Side-chain edits in an antibody Fv against a 4'-phosphopantetheinyl transferase domain

The starting design was an antibody Fv modelled against a 4'-phosphopantetheinyl transferase domain-containing protein from Candidatus Kaiserbacteria. All structures and effects on binding described here were computed, not measured, and may be mistaken.

Target: MNIGIDIVRISRVEEMLRDPVRAGEVFAPEEMTADIQTMAGRFAAKEAYFKAVGEKRDWKSVLVLKHEGGMPYLVCPEENRAKVSISHDGDYATAIVLIE

Starting design: VH: EVQLVESGGGLVQPGGSLRLSCAASGFTISDYLMSWVRQAPGKGLEWVSVILFEDFIFYADSVKGRFTISRHNSKNTLYLQMNSLRAEDTAVYYCARVPNAHYVWGQGTTVTVSS VL: DIVMTQSPSFLSASVGDRVTITCRASQGVSLYLAWYQQKPGKAPKLLIYAISHLQSGVPSRFSGSGSGTEFTLTISSLQPEDFATYYCQQSYDLSSITFGQGTKLEIK

The predicted pose of the binder on its target:
């Protein structure tokens, strides 16, 4: 059982989204929305995922999506063994990833 | 109910211009990645363009420099301005919303480029 | 550009058959592989995203698999409503989203 956590400044992700080439290297079309807090949470979730796996992987080796109820989930090689929770407050977003 | 309705297709001569519209209802287009995809008669699907913000836009190489994607948020409408049209641009043009796992497509509008 | 090549381009099958369609990418596309179904005169319908995840409302007889550059769509028991054209799509390169040329599935 491995755990990763990450915190990111929302403005950093907002700046990245204004560079479409850079954003396209990190996010799939399915992940993209104009809601910057959501995008910052997804960025933090990918960082937390890499920490939980124990190695840096391709940004696009994991998708961070939401169920209709708004609950985040990961699409990744670890499948349903990988769980994620995302939160944001003020200028920051944070995510925790657990791999069983 | 989420819906996309394309319009503005028609017959146009080579070198001409045409503007396609895609009216959205049930959601706000400025919140989502929006796309144009086309399909020539009897052929497969070809991606044309995507937009998220006014400075977050990509075009397929086949249309770059000739087509412009845009939107008017107050009208909740996506546009495709097509200039310098060629015979190979003849197709049904679809607009699409690209959300998490809930793709929404319009029914398409037909563009015919012919002498 | 990432070229997507489907095999076969045309397939004739009977109701109840197991059908497999293959998609080959000219380079790796990671998880960024989707399958669409299109019936004549209709817009495409998403079946599968991220290689193997069924879109909501898609029957469980549809499944997807593969990795790297080789991917398959399988229909375990063909139904009358499954006669359509199928497309794979990659979105790995957002600046150059591409589709396979299509596989037309017809009733035998």
């Amino acid at each position: 059982m491995n755990i990763g956590i990450d915190i990111v400044r929302i403005s950093r992700v907002e700046e990245m989204l204004r560079d479409p080439v850079r954003a396209g290297e990190v996010f799939a079309p399915e992940e993209m929305t104009a809601d910057i807090q959501t995008m910052a949470g997804r960025f933090a979730a990918k960082e937390a995922y890499f920490k939980a796996v124990g190695e840096k992987r391709d940004w696009k080796s994991v998708l961070v999506l939401k169920h209709e109820g708004g609950m985040p989930y990961l699409v990744c090689p670890e499948e349903n063994r990988a769980k994620v929770s995302i939160s944001h407050d003020g200028d920051y977003a944070t995510a925790i990833v657990l791999i069983e | 109910e989420v819906q996309l309705v394309e319009s503005g297709g028609g017959l146009v001569q080579p070198g001409g211009s045409l503007r396609l519209s895609c009216a959205a209802s049930g959601f706000t287009i400025s919140d989502y990645l929006m796309s144009w995809v086309r399909q020539a008669p009897g052929k497969g699907l070809e991606w044309v363009s995507v937009i998220l913000f006014e400075d977050f836009i990509f075009y397929a190489d086949s249309v770059k420099g000739r087509f412009t994607i845009s939107r008017h948020n107050s009208k909740n409408t996506l546009y495709l301005q097509m200039n310098s049209l060629r015979a190979e641009d003849t197709a049904v043009y679809y607009c699409a919303r690209v959300p998490n796992a809930h793709y929404v497509w319009g029914q398409g509008t037909t563009v015919t480029v012919s002498s | 550009d990432i070229v997507m090549t489907q095999s076969p381009s045309f397939l004739s099958a009977s109701v109840g058959d197991r059908v497999t369609i293959t998609c080959r990418a000219s380079q790796g596309v990671s998880l960024y592989l989707a399958w669409y179904q299109q019936k004549p005169g209709k817009a495409p319908k998403l079946l599968i995203y991220a290689i193997s995840h069924l879109q909501s409302g898609v029957p469980s007889r549809f499944s997807g698999s593969g990795s790297g550059t080789e991917f398959t769509l399988t229909i375990s028991s063909l139904q009358p409503e499954d006669f359509a054209t199928y497309y794979c799509q990659q979105s790995y390169d957002l600046s150059s989203i591409t589709f396979g040329q299509g596989t037309k599935l017809e009733i035998k």

Numbering runs sequentially along each chain. Binder residues carry the label VH or VL, and unlabelled residues belong to the target.

VH CDR-H2 laid L52, F53, F56 and F58 across a largely nonpolar patch comprising P20, V21, A23 and the M32–A34 loop, while VH D31 made a backbone hydrogen bond with A34. P29 sat between the chains, against VH L33, VH V98, VL S91 and VL L94. The first two VL loops covered K60–L63 and V75. This design was the initial running best.

1. VH F56W was combined with VL L94D. The phenylalanine had rested on P20, A23 and M32, and the leucine on P29. In predicted binding, the variant stood far below the running best and was dropped. No reliable pose emerged, so there were no new contacts to read. The larger ring may have crowded its site, or aspartate may have put a charge against nonpolar P29.

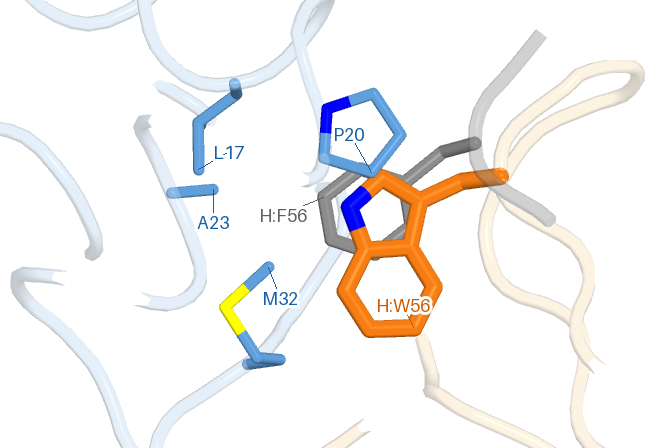
VH F56W near L17, P20, A23 and M32, with the old side chain gray, the new one orange and target residues blue. Dashes in these pictures mark polar contacts in a single prediction; the text goes by what most predictions agree on, which may be fewer bonds.

2. VH F56L, VH F58G and VL Y32S replaced three aromatics. VH F56 had covered P20, A23 and M32, VH F58 had met P20 and V21, and VL Y32 had lain against A28, K60 and L63. Together, the edits left predicted binding about where it was, and none was kept. The leucine retained only P20, the glycine had no lasting contact, and the serine grazed A28 and E30. Either these rings were partly dispensable or gains offset losses.

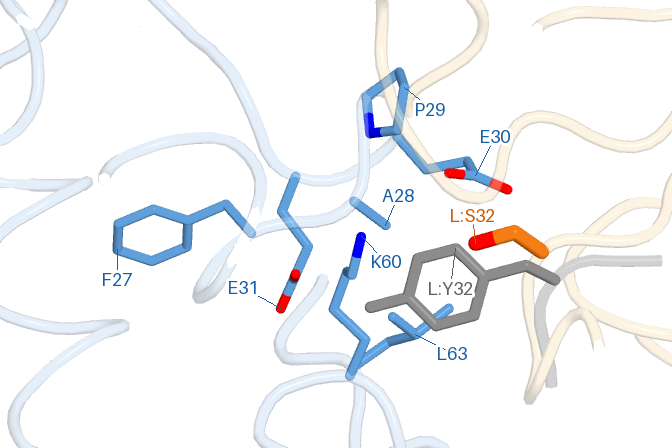
VL Y32S beside the F27–E31 stretch, K60 and L63.

3. VL L94F enlarged a CDR-L3 side chain that had touched P29. Introduced alone, it gave a predicted affinity that was roughly conserved, and the running best stayed. The ring kept P29 and added G24. There was evidently room for an aromatic, though the extra contact brought no clear benefit.

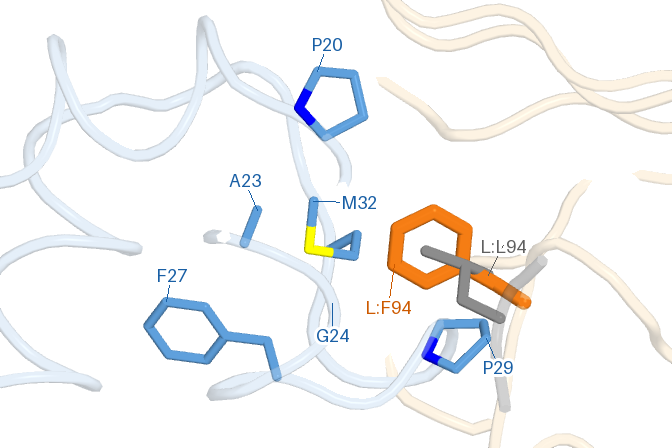
VL L94F near A23, G24, P29 and M32.

4. VH D55Y replaced a CDR-H2 aspartate that had only brushed R18 and P20. The variant was predicted to bind about equally well and was set aside. The tyrosine settled against R18, as aromatic rings often do with arginine, but this probably lay too near the rim of the interface to matter much.

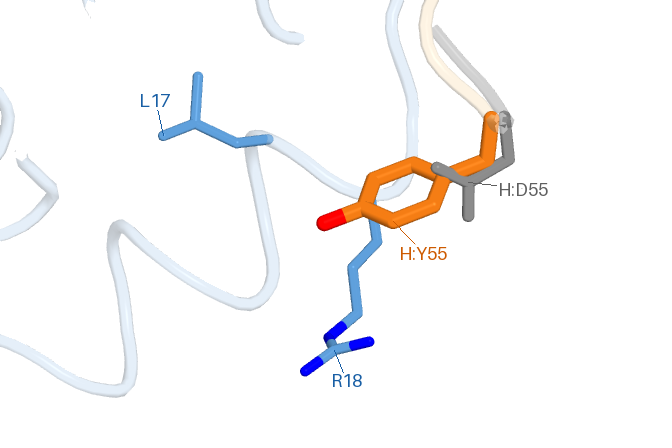
VH D55Y beside L17 and R18.

5. VH F56W was paired with VH Y103L. The phenylalanine had contacted P20, A23 and M32, whereas the CDR-H3 tyrosine had no consistent contact. The computed verdict was severe impairment, and the pair was discarded. Again no trustworthy pose was found. Tryptophan was common to this variant and the first, which suggested that it was too bulky for the site, although it was never tested alone.

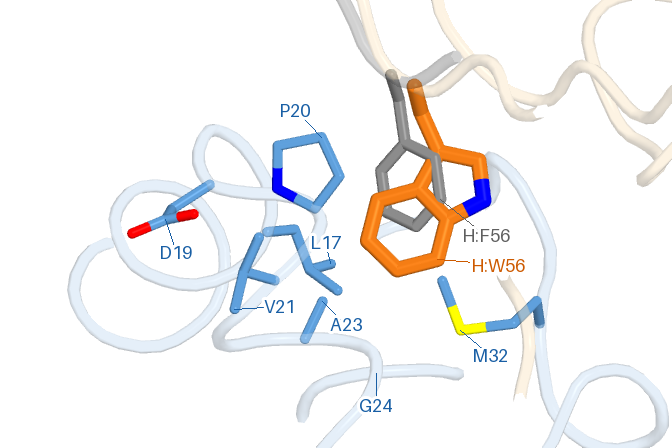
VH F56W among L17, P20, V21, A23, G24 and M32.

6. VH Y103K changed the same non-contacting tyrosine on its own. The predicted change in binding was negligible, and the edit was not retained. The lysine did not engage the target either. Tolerance of so different a side chain strengthened the suspicion against VH W56 in the previous variant.

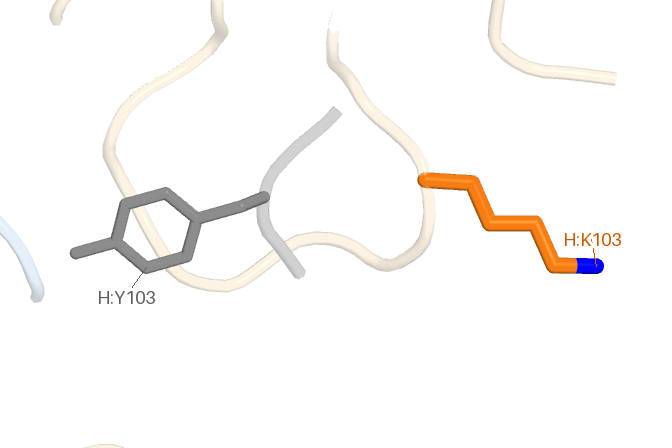
VH Y103K, with the old binder overlaid on the new pose and no target residue near enough to draw.

7. VH D55T and VH I57D moved a negative charge along CDR-H2. The aspartate had skimmed R18 and P20, and the isoleucine had made no stable contact. In the prediction, the variant underperformed the running best and was dropped. The new residues touched the target no more than the old ones, but VH F53 shifted from A34 to L17. The edits may have disturbed the loop, though the contacts did not show which was responsible.

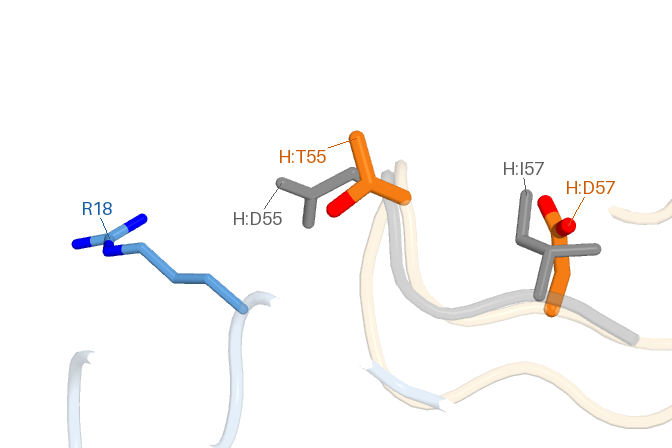
VH D55T and VH I57D, shown with R18.

8. VL Y49L altered a framework tyrosine that had leaned on L65 and hydrogen-bonded to Y73. Basically, it pushed predicted binding neither up nor down, and it was not adopted. The leucine met E30 instead, and VH N100 gained a backbone hydrogen bond with E30. VH L52 lost M32, and VL L31 lost S61. The bond to Y73 thus seemed replaceable.

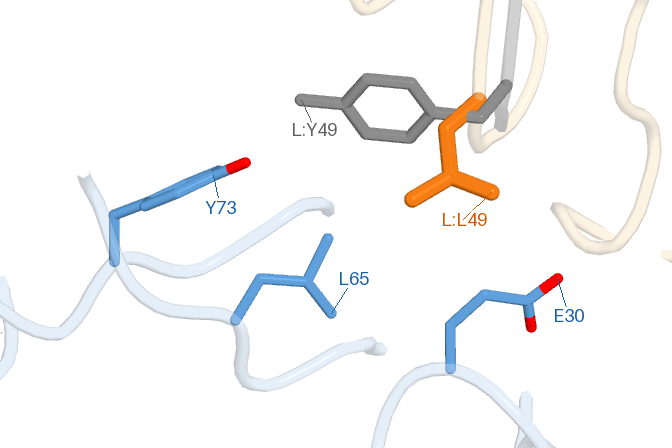
VL Y49L near E30, L65 and Y73.

9. VH F53L, VH Y103F and VL Y32H were made together. VH F53 had rested on A34, VH Y103 had stayed clear of the target, and VL Y32 had touched A28, K60 and L63. The edits gave much the same modelled affinity, so the starting design remained the running best. The leucine only grazed L17 and A34, and VH F103 had no lasting contact. The histidine kept K60 and L63 and hydrogen-bonded to the K60 backbone, while VL S30 lost its own bond there. One interaction may simply have replaced another.

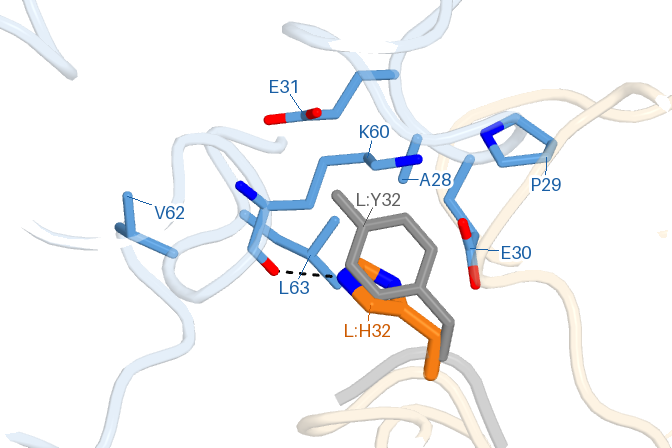
VL Y32H near A28, E30, K60 and L63.

10. VH A101Y was combined with VL Y32D. The CDR-H3 alanine had no regular contact, and the tyrosine had lain against A28, K60 and L63. This variant was predicted to bind better and became the running best. VH Y101 reached H67 and E68, while VL D32 formed a salt bridge with K60 but sat close to the like charge of E30. The added aromatic surface or the ion pair could have supplied the gain.

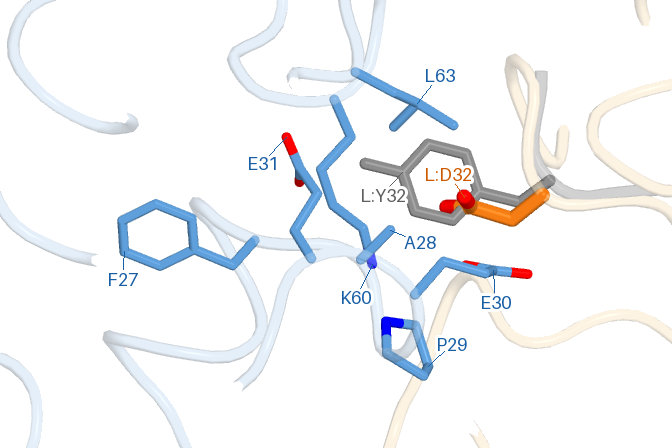
VL Y32D beside the F27–E31 stretch, K60 and L63.

11. VL D32S removed the aspartate that had paired with K60 and approached E30. The computed verdict was improvement, and the serine was carried forward. It made only glancing contact with A28 and E30. Since this edit stood alone, the likely reading was that repulsion from E30, or the cost of desolvating a charge, had outweighed the salt bridge. A salt bridge has to be judged together with its neighbours.

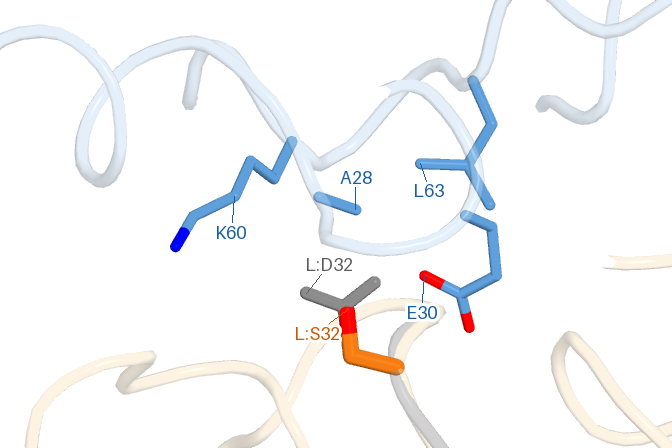
VL D32S near A28, E30, K60 and L63.

12. VL L31W and VL L94F replaced two leucines. In the running best, the first had touched S61, V62, L63 and V75, and the second P29 and M32. Predicted binding increased, and both edits were kept. The tryptophan gave up V62 but extended to C76 and P77 and hydrogen-bonded to the S61 backbone. The phenylalanine added G24. VL S32 now hydrogen-bonded to E30, and VL A50 met V75. Because VL L94F had been neutral earlier, the tryptophan's broader coverage was the likelier cause, though it was not isolated.

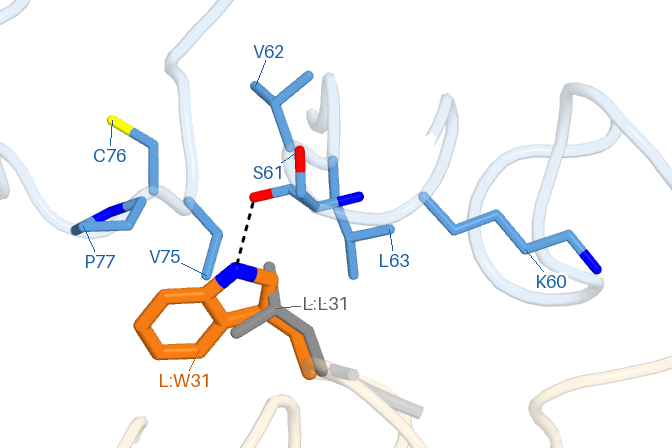
VL L31W against K60–L63 and V75–P77.

13. VH D55S, VH P99G and VL W31L came as a set. The aspartate had brushed R18 and P20, and the proline E30. The tryptophan had spanned S61, L63 and V75–P77, with a hydrogen bond to the S61 backbone. In predicted binding, the variant fell below the running best and was discarded. The leucine regained V62 but lost C76, P77 and the hydrogen bond, and VL A50 left V75. The serine and glycine hardly touched the target, although VH N100 picked up E30 and K66 and VH L52 met M32. Losing the large ring was a plausible cause, but glycine could also have loosened CDR-H3.

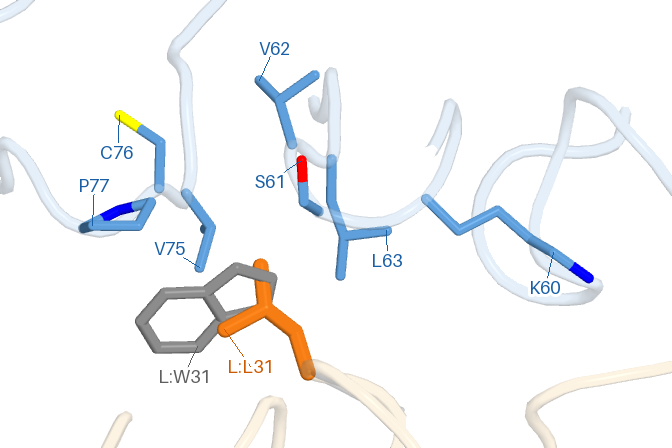
VL W31L against K60–L63 and V75–P77.

14. VH F56E put a carboxylate in place of the ring lying on P20, A23 and M32. This single edit drove predicted binding sharply downward and was dropped. The glutamate kept only P20. VH L52 lost T33 and A34, while VH F53 moved onto M32 and T33. Leucine at VH 56 had also kept only P20 yet was tolerated in the second variant, so the trouble was probably the charge on a nonpolar patch, more than the lost packing.

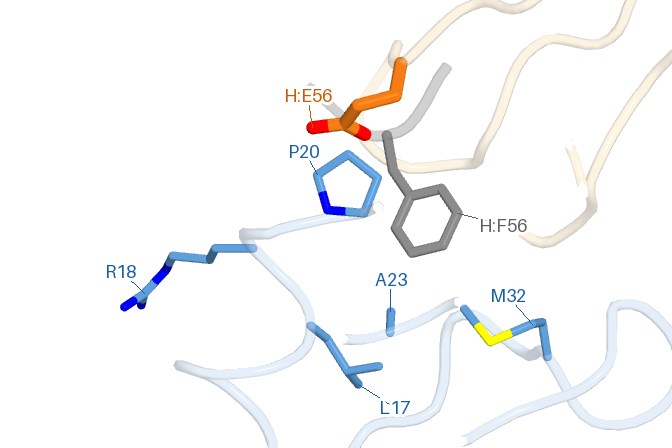
VH F56E near L17, R18, P20, A23 and M32.

15. VL S30F, VL W31Y and VL D93S were made together. The serine had hydrogen-bonded to the K60 backbone, the tryptophan had bonded to the S61 backbone while covering S61, L63 and V75–P77, and the aspartate had formed a salt bridge with K60. The edits gave an improved predicted affinity, and all were kept. VL F30 lay across D58, K60 and S61. VL Y31 preserved the tryptophan's coverage but hydrogen-bonded to the C76 backbone, and VL S93 just grazed P29 and K60. VH L52 gained M32, and VL Y49 lost L65. Wider aromatic packing may have outweighed the polar contacts given up, but no edit could be credited individually.

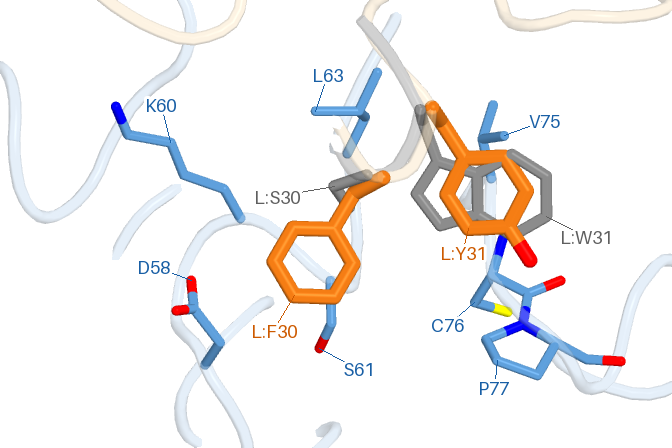
VL W31Y and VL S30F near D58, K60, S61, L63 and V75–P77.

That variant was the overall best, with a confidently modelled interface and far better predicted binding than the start. It carried VH A101Y and VL S30F, L31Y, Y32S, D93S and L94F.

Final design: VH: EVQLVESGGGLVQPGGSLRLSCAASGFTISDYLMSWVRQAPGKGLEWVSVILFEDFIFYADSVKGRFTISRHNSKNTLYLQMNSLRAEDTAVYYCARVPNYHYVWGQGTTVTVSS VL: DIVMTQSPSFLSASVGDRVTITCRASQGVFYSLAWYQQKPGKAPKLLIYAISHLQSGVPSRFSGSGSGTEFTLTISSLQPEDFATYYCQQSYSFSSITFGQGTKLEIK

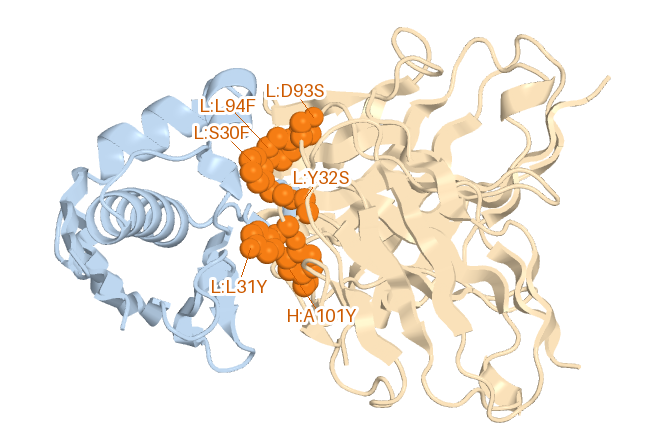
The whole final complex, with the target pale blue, the binder pale orange and side chains that differ from the start as orange spheres.

The predictions favored a binder that covered two surfaces, with P29 held between the chains. On the P20, A23 and M32 patch, they favored a medium-sized hydrophobe at VH 56, preferably the original phenylalanine, with VH L52 and F53 on the neighbouring loop. On the S61, L63 and V75–P77 surface, they favored an aromatic at VL 31 able to hydrogen-bond to the target backbone. The best design also placed aromatics at VL 30 over D58–S61, at VL 94 over P29, and at VH 101, which ended up on E30 and L65, though their separate contributions remained uncertain. Beside E30, a small, neutral hydrogen-bonding residue suited VL 32, and salt bridges to K60 appeared unnecessary.

The predictions argued most clearly against glutamate at VH 56 and for serine over aspartate at VL 32. Less certainly, they argued against tryptophan at VH 56, aspartate at VL 94 or VH 57, and a return to leucine at VL 31.